Side-chain changes in an antibody Fv against a fibronectin type-III domain of FNDC3A

The target was a fibronectin type-III domain of fibronectin type-III domain containing protein 3a, and the site posed a mixed chemical problem. Three lysines, K27, K29 and K36, gave it a strong positive charge, which called for acidic partners. Between and beside them lay surfaces that charge alone could not satisfy: the imidazole of H31, the small polar residues S32 and S34, the nonpolar side chains of F35 and L78, and P112 in a loop. A binder therefore had to neutralize lysines while also covering greasy and aromatic patches. The structures and the outcomes described here were all computed, and no binding was measured.

The binder was an antibody Fv with a heavy chain (HC) and a light chain (LC). Residues were numbered sequentially along each chain, not by an antibody scheme.

Target sequence: GSSGSSGVVEFTTCPDKPGIPVKPSVKGKIHSHSFKITWDPPKDNGGATINKYVVEMAEGSNGNKWEMIYSGATREHLCDRLNPGCFYRLRVYCISDGGQSAVSESLLVQTPAVSGPSSG

Starting binder sequence: VH: EVQLVESGGGLVQPGGSLRLSCVASGLNIDDYEISWVRQAPGKGLEWVSAINGKIDEIYYSDSVKGRFTISRDSSMNTLYLQMDSLRVEDTAVYFCARDKDDEDSLYPGDDGAFEYWGQGTLVTVSS VL: QSVVTQPPSVSAAPGQKVTISCSGGSFNIGSHDVSWYQQLPGTAPKLLIYDNDKRPSGIPDRFSGSKSGTSATLDITGLQTGDEADYYCGTLDESGTGNVFGGGTKLTVL

Predicted complex (target, then binder):
């Protein structure tokens, strides 16, 4: 059989799970039906580039029915088609080749009540 | 190119009313958030009210809620501020100002970075 | 009683540097981006800085902004007599639906 070449034995450690992203925050004004959130990457990426972020949202000030509303590489998301005068909770986690982080601390946002339209 | 021109200021007694106008050119008011910002003589800037033309939402400072009404006329490309129950402390130069564009948003910029300003119109409330 | 404060005045000689501070709290400056305005006597304000540290087209790089925690600063280097003006910071208010300005700073160029 063929023999392998001699040489440097290369060891590569597997990356660890990334750390938890910071709690998301609102960017810009809170509208009756929408708001934009942003977040920072985790302080520790676990030795691999973050592939994507996932945002989950639950309706209600104590809501616990989390639904994914965003999955992507950017660190911002427009939360839209929301009801006015309602509470929403938001949290984020990230994914790398090392795995999935735990979820962040949740953000609580209240949309304002509807103001009357003035457009002609 | 882009211009905002305020008018309608004047002298009025306490309890009176005035309507200010802001005529826009070089931009469509339906595409932006536009604010009224006032400045009392010798004092600083104070935000008063805004209308977001794209999403049709209206905002007021606590100091004017219930007394002032912001509105627009898309066909005239004009923003209005109806000021009722005027008080001496409403004396100010009133500017209209357009928030800066946010290229990555389906909504116009609303961070309070006012890129274009009119020259202002003076409202004096005194007996 | 402005919840966002600035020194009432600052002064420096031509060619020098001046720093103007803007101090607020967690729910205005701490949560939102800061803008800066120059108001020359008898004129409307002019945007100098947006998004804490970005300059609109036409603003020279001797104007720079920064934000840390609940404070923001405007630095002006190479002062010129034409820089003599009132300067305001601005940001979103605690409600998330309105705006607040600092009280303003008068810059005198000696």
């Amino acid at each position: 059989g063929s023999s392998g070449s001699s040489g440097v034995v290369e060891f590569t450690t597997c990356p660890d799970k990334p750390g938890i992203p910071v709690k998301p925050s609102v960017k810009g004004k809170i509208h009756s039906h929408s708001f934009k959130i942003t977040w920072d990457p985790p302080k520790d990426n676990g030795g691999a580039t973050i592939n994507k972020y996932v945002v989950e949202m639950a309706e209600g000030s104590n809501g616990n029915k989390w639904e994914m509303i965003y999955s992507g590489a950017t660190r911002e998301h427009l939360c839209d088609r929301l009801n006015p005068g309602c509470f929403y909770r938001l949290r984020v986690y990230c994914i790398s080749d090392g795995g999935q982080s735990a979820v962040s601390e949740s953000l609580l946002v209240q949309t304002p009540a509807v103001s009357g339209p003035s457009s002609g | 190119e882009v211009q905002l021109v305020e008018s309608g200021g004047g002298l009025v007694q306490p309890g009176g009313s005035l309507r200010l106008s802001c005529v826009a050119s070089g931009l469509n008011i339906d595409d932006y958030e536009i604010s009224w910002v006032r400045q009392a003589p010798g004092k600083g800037l104070e935000w008063v009210s805004a209308i977001n033309g794209k999403i049709d939402e209206i905002y007021y400072s606590d100091s004017v809620k219930g007394r002032f009404t912001i509105s627009r006329d898309s066909s005239m490309n004009t923003l209005y501020l109806q000021m009722d129950s005027l008080r001496v402390e409403d004396t100010a130069v009133y500017f209209c100002a357009r928030d800066k564009d946010d290229e990555d948003s389906l909504y116009p910029g609303d961070d309070g970075a006012f890129e274009y300003w009119g020259q202002g119109t003076l409202v004096t409330v005194s007996s | 009683q402005s919840v966002v404060t600035q020194p009432p005045s600052v002064s420096a000689a031509p060619g020098q540097k001046v720093t103007i501070s803007c101090s607020g709290g967690s729910f205005n400056i701490g949560s939102h981006d800061v803008s800066w305005y120059q108001q020359l006597p008898g004129t409307a304000p002019k945007l100098l800085i947006y998004d804490n540290d970005k300059r609109p087209s036409g603003i020279p790089d001797r104007f720079s902004g920064s934000k840390s925690g609940t404070s923001a600063t405007l630095d002006i280097t190479g002062l010129q007599t034409g820089d003599e003006a009132d300067y305001y910071c601005g940001t979103l208010d605690e409600s998330g639906t309105g705006n607040v300005f600092g009280g303003g700073t008068k810059l005198t160029v000696l």

In the starting model, acids faced the lysines: HC E33 paired with target K29, HC D102 with K36, and HC D111, LC D33 and LC D51 with K27. HC I55, E57 and Y59 met H31, HC Y107 lay against L78, LC L92 covered G28 and K29, and LC T97 touched P112. This was the first parent sequence.

The first design combined two HC mutations, E57D in CDR-H2 and Y107A in CDR-H3. With both made, the binder was predicted to grip the target about as tightly as the parent sequence did, which was retained. E57 had contacted target H31 and S32 and hydrogen-bonded to the S32 backbone; D57 kept the hydrogen bond and the S32 contact but lost H31. A107 still touched L78, as Y107 had. The shorter acid probably sufficed because it preserved the polar link to S32.

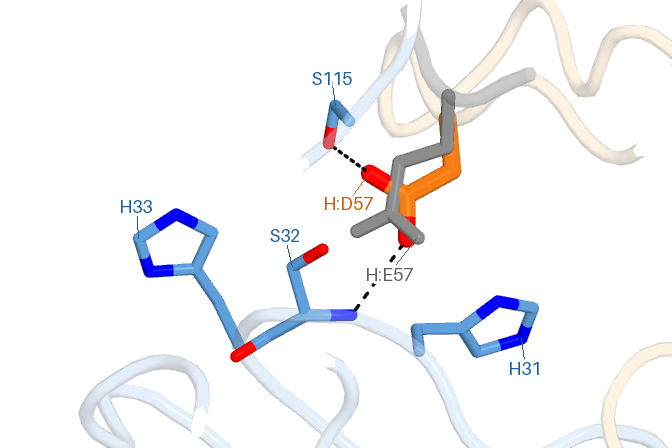
HC E57D, with the old side chain in gray, the new one in orange and target residues H31, S32, H33 and S115 in blue. Throughout, dashed lines are the polar contacts of just the one model drawn; the text counts only contacts that most of the models share.

The next design carried HC L106G and HC D111G, both in CDR-H3. The predicted verdict was unchanged binding, and the parent sequence stayed in place. L106 had no steady contact with the target, and neither did G106. D111 had formed a salt bridge with K27 and a hydrogen bond to the G28 backbone, whereas G111 made only a slight contact with K29. Other acids still faced K27, which may have cushioned the lost charge.

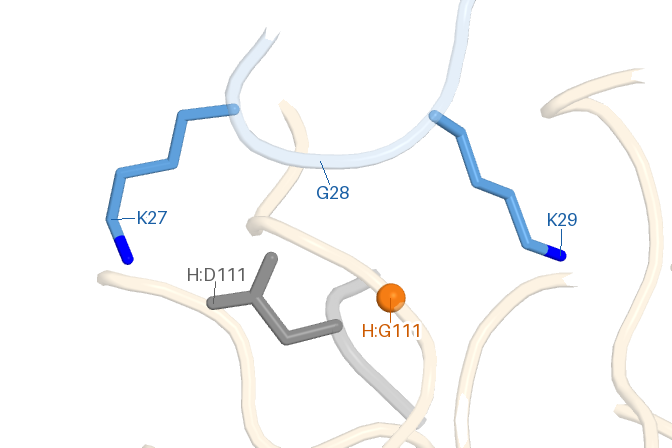
HC D111G, shown with target residues K27, G28 and K29.

HC G109Y then placed a large aromatic side chain in CDR-H3. With it introduced, the predicted affinity for the target held steady, and the parent sequence was not replaced. G109 had made no steady contact, and Y109 did little more than brush K27. HC E57 gained a hydrogen bond to the H33 backbone and HC Y59 a contact with H31, but the salt bridge between HC D102 and K36 disappeared. These gains and losses may have roughly offset each other.

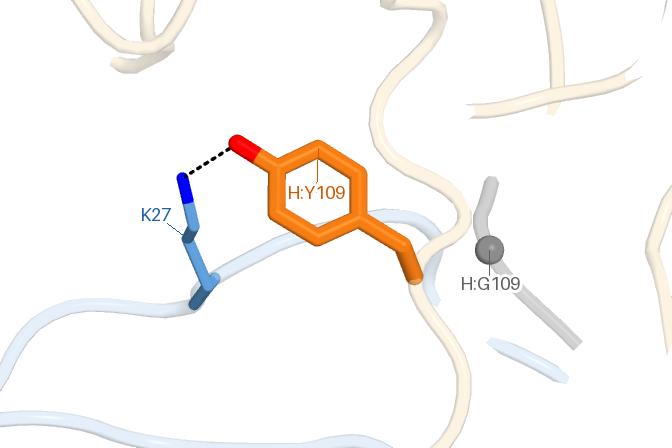
HC G109Y, shown with target residue K27.

LC L92Y changed a CDR-L3 residue from aliphatic to aromatic. Once it was made, the binder was predicted to grip the target more loosely than the parent sequence did, so the mutation was dropped. L92 had rested against G28 and K29. The model could not place Y92 reliably, so its new contacts remain unknown; the bulkier, more polar side chain may simply have fitted this small patch less well.

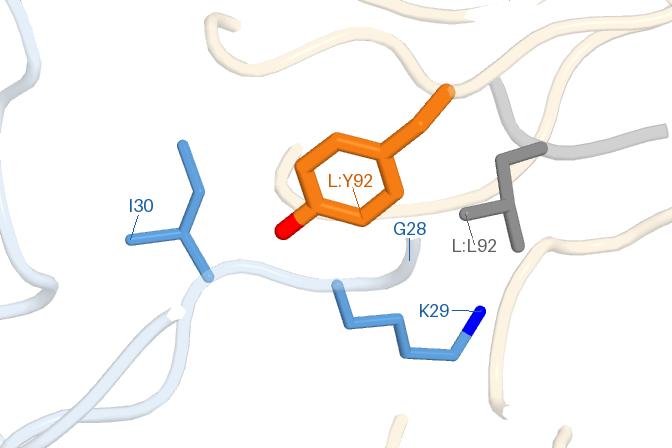
LC L92Y, shown with target residues G28, K29 and I30.

HC D56E lengthened an acidic side chain in CDR-H2 by one carbon. The computed verdict was unchanged binding, and the parent sequence was kept. D56 had only grazed S118, and E56 had no steady contact at all. With so little interaction at stake, a small effect was to be expected.

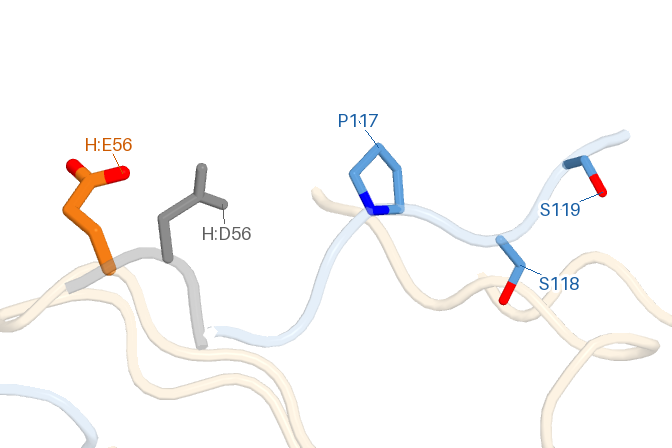
HC D56E, shown with target residues P117, S118 and S119.

Another design paired HC I58L in CDR-H2 with LC D33E in CDR-L1. With the pair introduced, predicted affinity held steady relative to the parent sequence, which again stood. The backbone of I58 had hydrogen-bonded to S115; L58 instead made side-chain contact with S115. LC D33 had formed a salt bridge with K27, while LC E33 touched K27 without one. HC E57 also gained a hydrogen bond to the H33 backbone, and HC Y59 a contact with H31, which may have compensated.

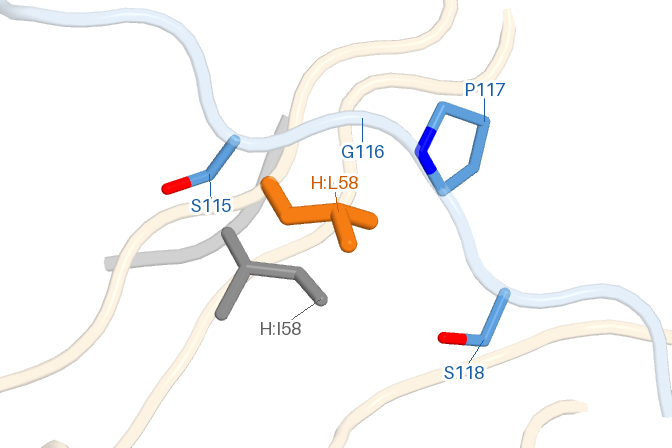
HC I58L, shown with target residues S115, G116, P117 and S118.

HC L106W put an indole in CDR-H3. Once it was made, the binder was expected to hold the target about as tightly as the parent sequence did, and it was not adopted. L106 had no steady contact, whereas W106 lay against L78. That was a reasonable nonpolar match, yet it brought no predicted gain, and the contacts do not show why.

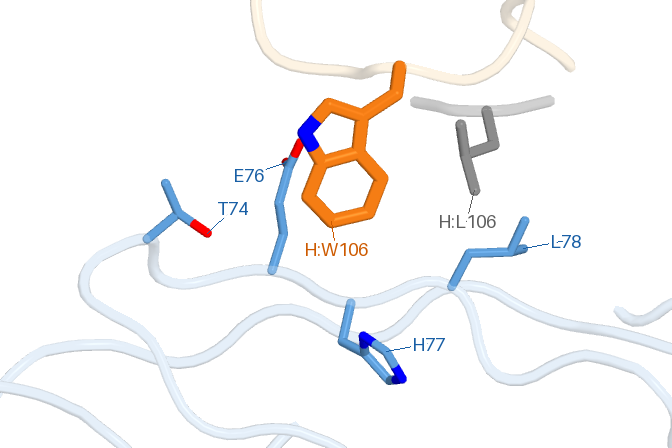
HC L106W, with the old binder laid onto the new pose and target residues T74, E76, H77 and L78 drawn.

LC T97V replaced a hydroxyl-bearing side chain in CDR-L3 with a nonpolar one of similar size. The predicted verdict was greatly improved binding, and this design became the parent sequence. Both T97 and V97 contacted P112, so the partner did not change; valine's wholly nonpolar surface plausibly suited proline better. Elsewhere, HC Y59 gained a contact with H31 and HC D110 a backbone hydrogen bond with K29, while HC E33 and D110 lost side-chain contact with K29 and HC E57 lost its contact with H31. These mixed changes do not account for so large an effect.

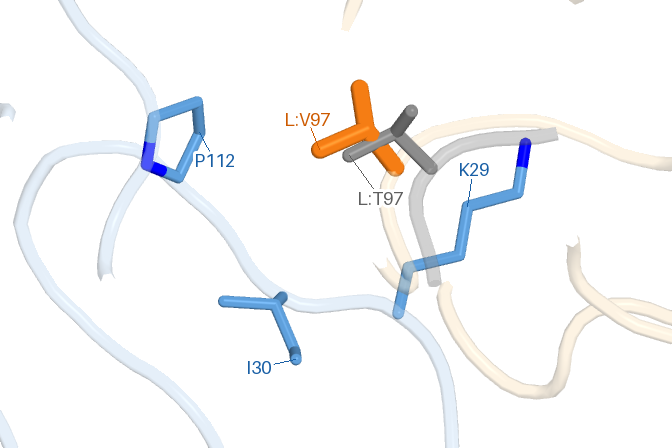
LC T97V, shown with target residues K29, I30 and P112.

HC Y59I substituted a branched aliphatic side chain for tyrosine in CDR-H2. With it introduced, the predicted affinity fell below that of the parent sequence, and the mutation was rejected. Both Y59 and I59 contacted H31, but isoleucine offers neither an aromatic ring nor a hydroxyl, a likely disadvantage beside histidine. HC E57 also shifted, gaining contact with H31 but losing both its contact with S32 and its hydrogen bond to the S32 backbone.

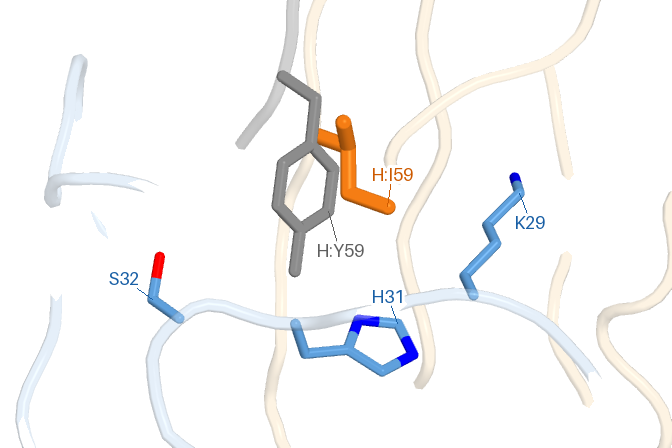
HC Y59I, shown with target residues K29, H31 and S32.

HC G109Y was made again, now in the parent sequence carrying LC V97. Once it was made, the binder was predicted to grip the target more tightly than the parent sequence did, and it became the new parent. G109 had no steady contact. This time Y109 reached well into the site, hydrogen-bonding to H31, S34 and the S34 backbone and lying against H31, F35, K36 and L78. Tyrosine can serve polar and nonpolar neighbors at once, which probably explains the gain. In the earlier background the same side chain had found almost none of these partners.

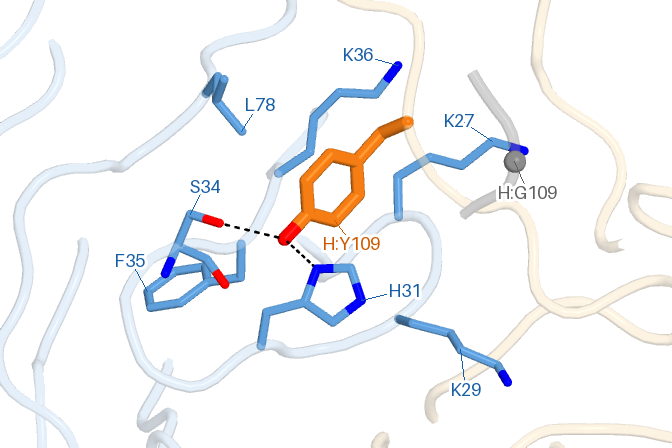
HC G109Y, with the old binder laid onto the new pose and target residues K27, K29, H31, S34, F35, K36 and L78 drawn.

The following design joined HC Y59N in CDR-H2 to LC D33A in CDR-L1. The computed verdict was severely reduced binding, and the parent sequence was retained. Y59 had lain against H31, whereas N59 hydrogen-bonded to it. LC D33 had formed a salt bridge with K27, and A33 had no steady contact. The whole binder also settled differently on the target. Losing an aromatic surface and a charge pair together could plausibly weaken the interface, but the two effects cannot be separated.

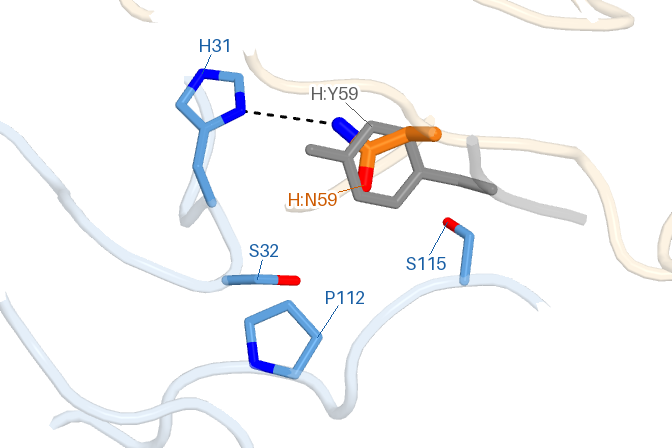
HC Y59N, shown with target residues H31, S32, P112 and S115.

Two CDR-L3 mutations came next, LC V97D and LC N99S. With both introduced, predicted affinity fell sharply, and the parent sequence was left as it was. V97 had covered P112 and N99 had hydrogen-bonded to K29. Neither D97 nor S99 could be placed with confidence. A charged side chain is a poor match for proline, which may have contributed, but the share owed to each mutation is unknown.

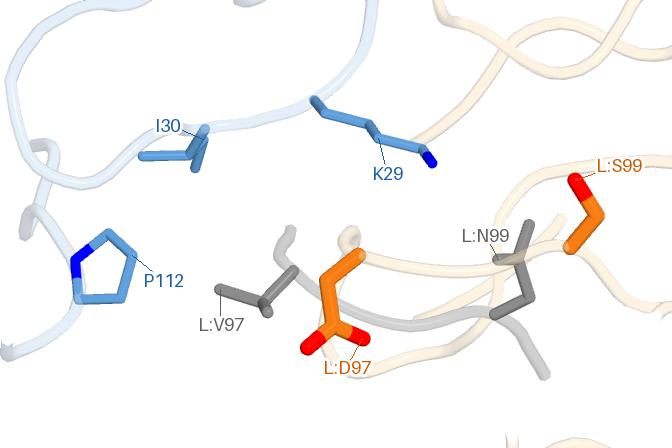
LC V97D and N99S, shown with target residues K29, I30 and P112.

HC D101L in CDR-H3 was then combined with LC G98A in CDR-L3. Once both were made, the binder was predicted to hold the target more tightly than the parent sequence did, and the pair was carried forward. None of the old or new side chains made steady contact with the target, and the only listed change was the loss of contact between LC L92 and G28. The contacts therefore do not explain the gain, nor do they show which mutation mattered.

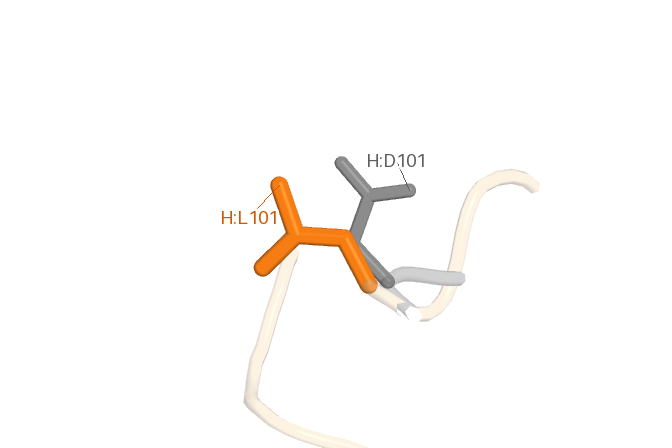
HC D101L, with no target residue close enough to be drawn.

LC D53N neutralized an acid in CDR-L2. The predicted verdict was unchanged binding, and the mutation was not adopted. Neither D53 nor N53 had a steady contact with the target, consistent with a position too remote for its charge to matter much.

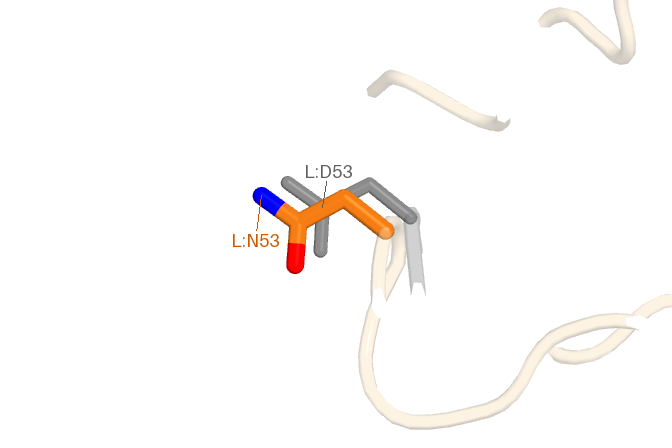
LC D53N, with no target residue close enough to be drawn.

A further design contained HC D56N in CDR-H2 and LC S95L in CDR-L3. With these introduced, the predicted affinity held steady, and the parent sequence remained. HC position 56 had no steady contact before or after, and both S95 and L95 only skimmed I30 and Q110. Elsewhere, HC D99 lost its salt bridge with K29 and LC N99 its hydrogen bond to K29, while HC Y107 gained contact with K36 and LC K54 came near the like-charged K27. Why these apparent losses carried no predicted cost is unclear.

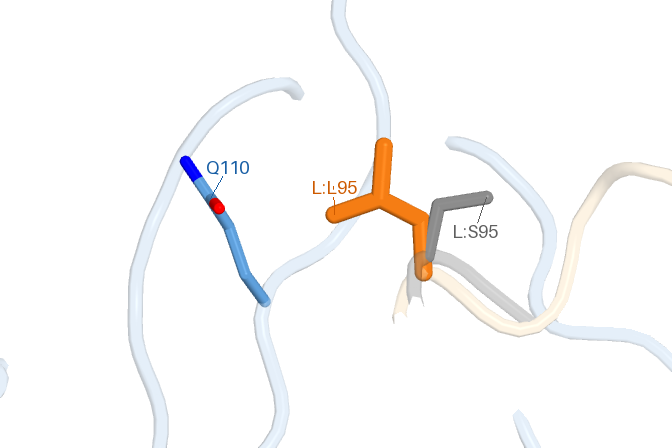
LC S95L, shown with target residue Q110.

HC D56E was also tested again in the newer background. Once it was made, the binder was predicted to grip the target about as tightly as the parent sequence did, and nothing was carried forward. Neither D56 nor E56 made steady contact, so the extra length and the retained charge had little to act on.

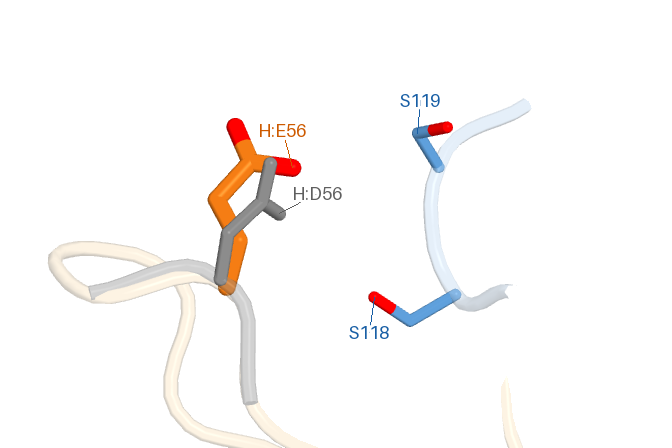
HC D56E, shown with target residues S118 and S119.

HC L106Q and HC D110Y altered CDR-H3 together. The computed verdict was unchanged binding, and the parent sequence was kept. L106 had touched T74 and hydrogen-bonded through its backbone to E76; Q106 kept only the backbone bond. D110 and Y110 both contacted H31 and shared a backbone hydrogen bond with K29. HC Y109 exchanged its H31 contacts and its hydrogen bond to the S34 backbone for contacts with K27 and G28, while HC Y59 gained P112. The surviving backbone bonds may have helped to hold the loop in place.

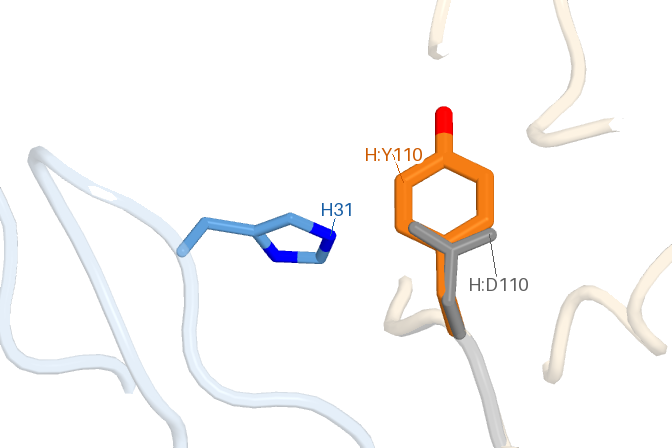
HC D110Y, shown with target residue H31.

The best design overall was thus the parent sequence carrying HC D101L and G109Y with LC T97V and G98A. It was predicted to bind far better than the starting binder, through a confidently modelled interface.

Final binder sequence: VH: EVQLVESGGGLVQPGGSLRLSCVASGLNIDDYEISWVRQAPGKGLEWVSAINGKIDEIYYSDSVKGRFTISRDSSMNTLYLQMDSLRVEDTAVYFCARDKLDEDSLYPYDDGAFEYWGQGTLVTVSS VL: QSVVTQPPSVSAAPGQKVTISCSGGSFNIGSHDVSWYQQLPGTAPKLLIYDNDKRPSGIPDRFSGSKSGTSATLDITGLQTGDEADYYCGTLDESGVANVFGGGTKLTVL

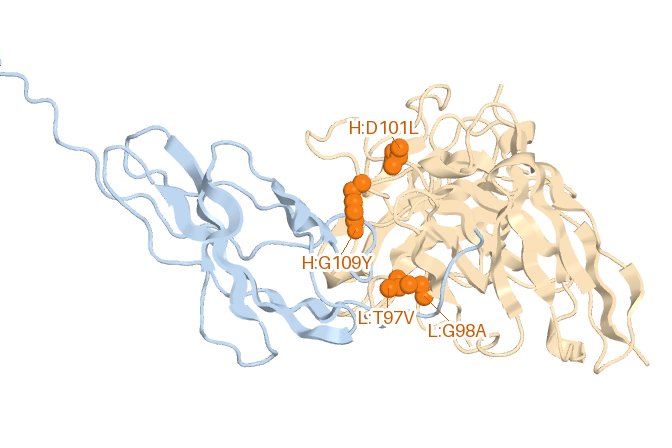
The whole final complex, with the target in pale blue, the binder in pale orange and the side chains that differ from the start as orange spheres.

Taken together, the predictions favor a binder that surrounds the lysines with acids and fills the space between them with well-matched nonpolar and aromatic side chains. In the final model, HC E33 and D99 paired with K29, HC D102 with K36, and LC D33 and D51 with K27. Individual charge pairs appeared replaceable: designs without the HC D111, D102 or D99 salt bridge held steady. Removing LC D33 accompanied a severe loss, but only alongside HC Y59N, so its own importance remains uncertain.

The clearest single preference was at LC 97, where a small nonpolar side chain against P112 was favored over threonine; aspartate there is best avoided, though it was tested only together with N99S. LC 92 favored leucine over tyrosine. HC 59 favored tyrosine beside H31: isoleucine was predicted to be worse, and asparagine appeared only in a poor double mutant. HC 109 favored tyrosine when the loop let it reach H31, S34, F35 and L78, but the benefit depended on the background.

HC 57 tolerated either acid, provided the link to S32 survived. HC 56 and LC 53 offered little leverage, and HC 106 accepted varied side chains without predicted gain. The benefit of HC D101L with LC G98A remains unassigned, a reminder that contacts alone do not capture everything the predictions reward.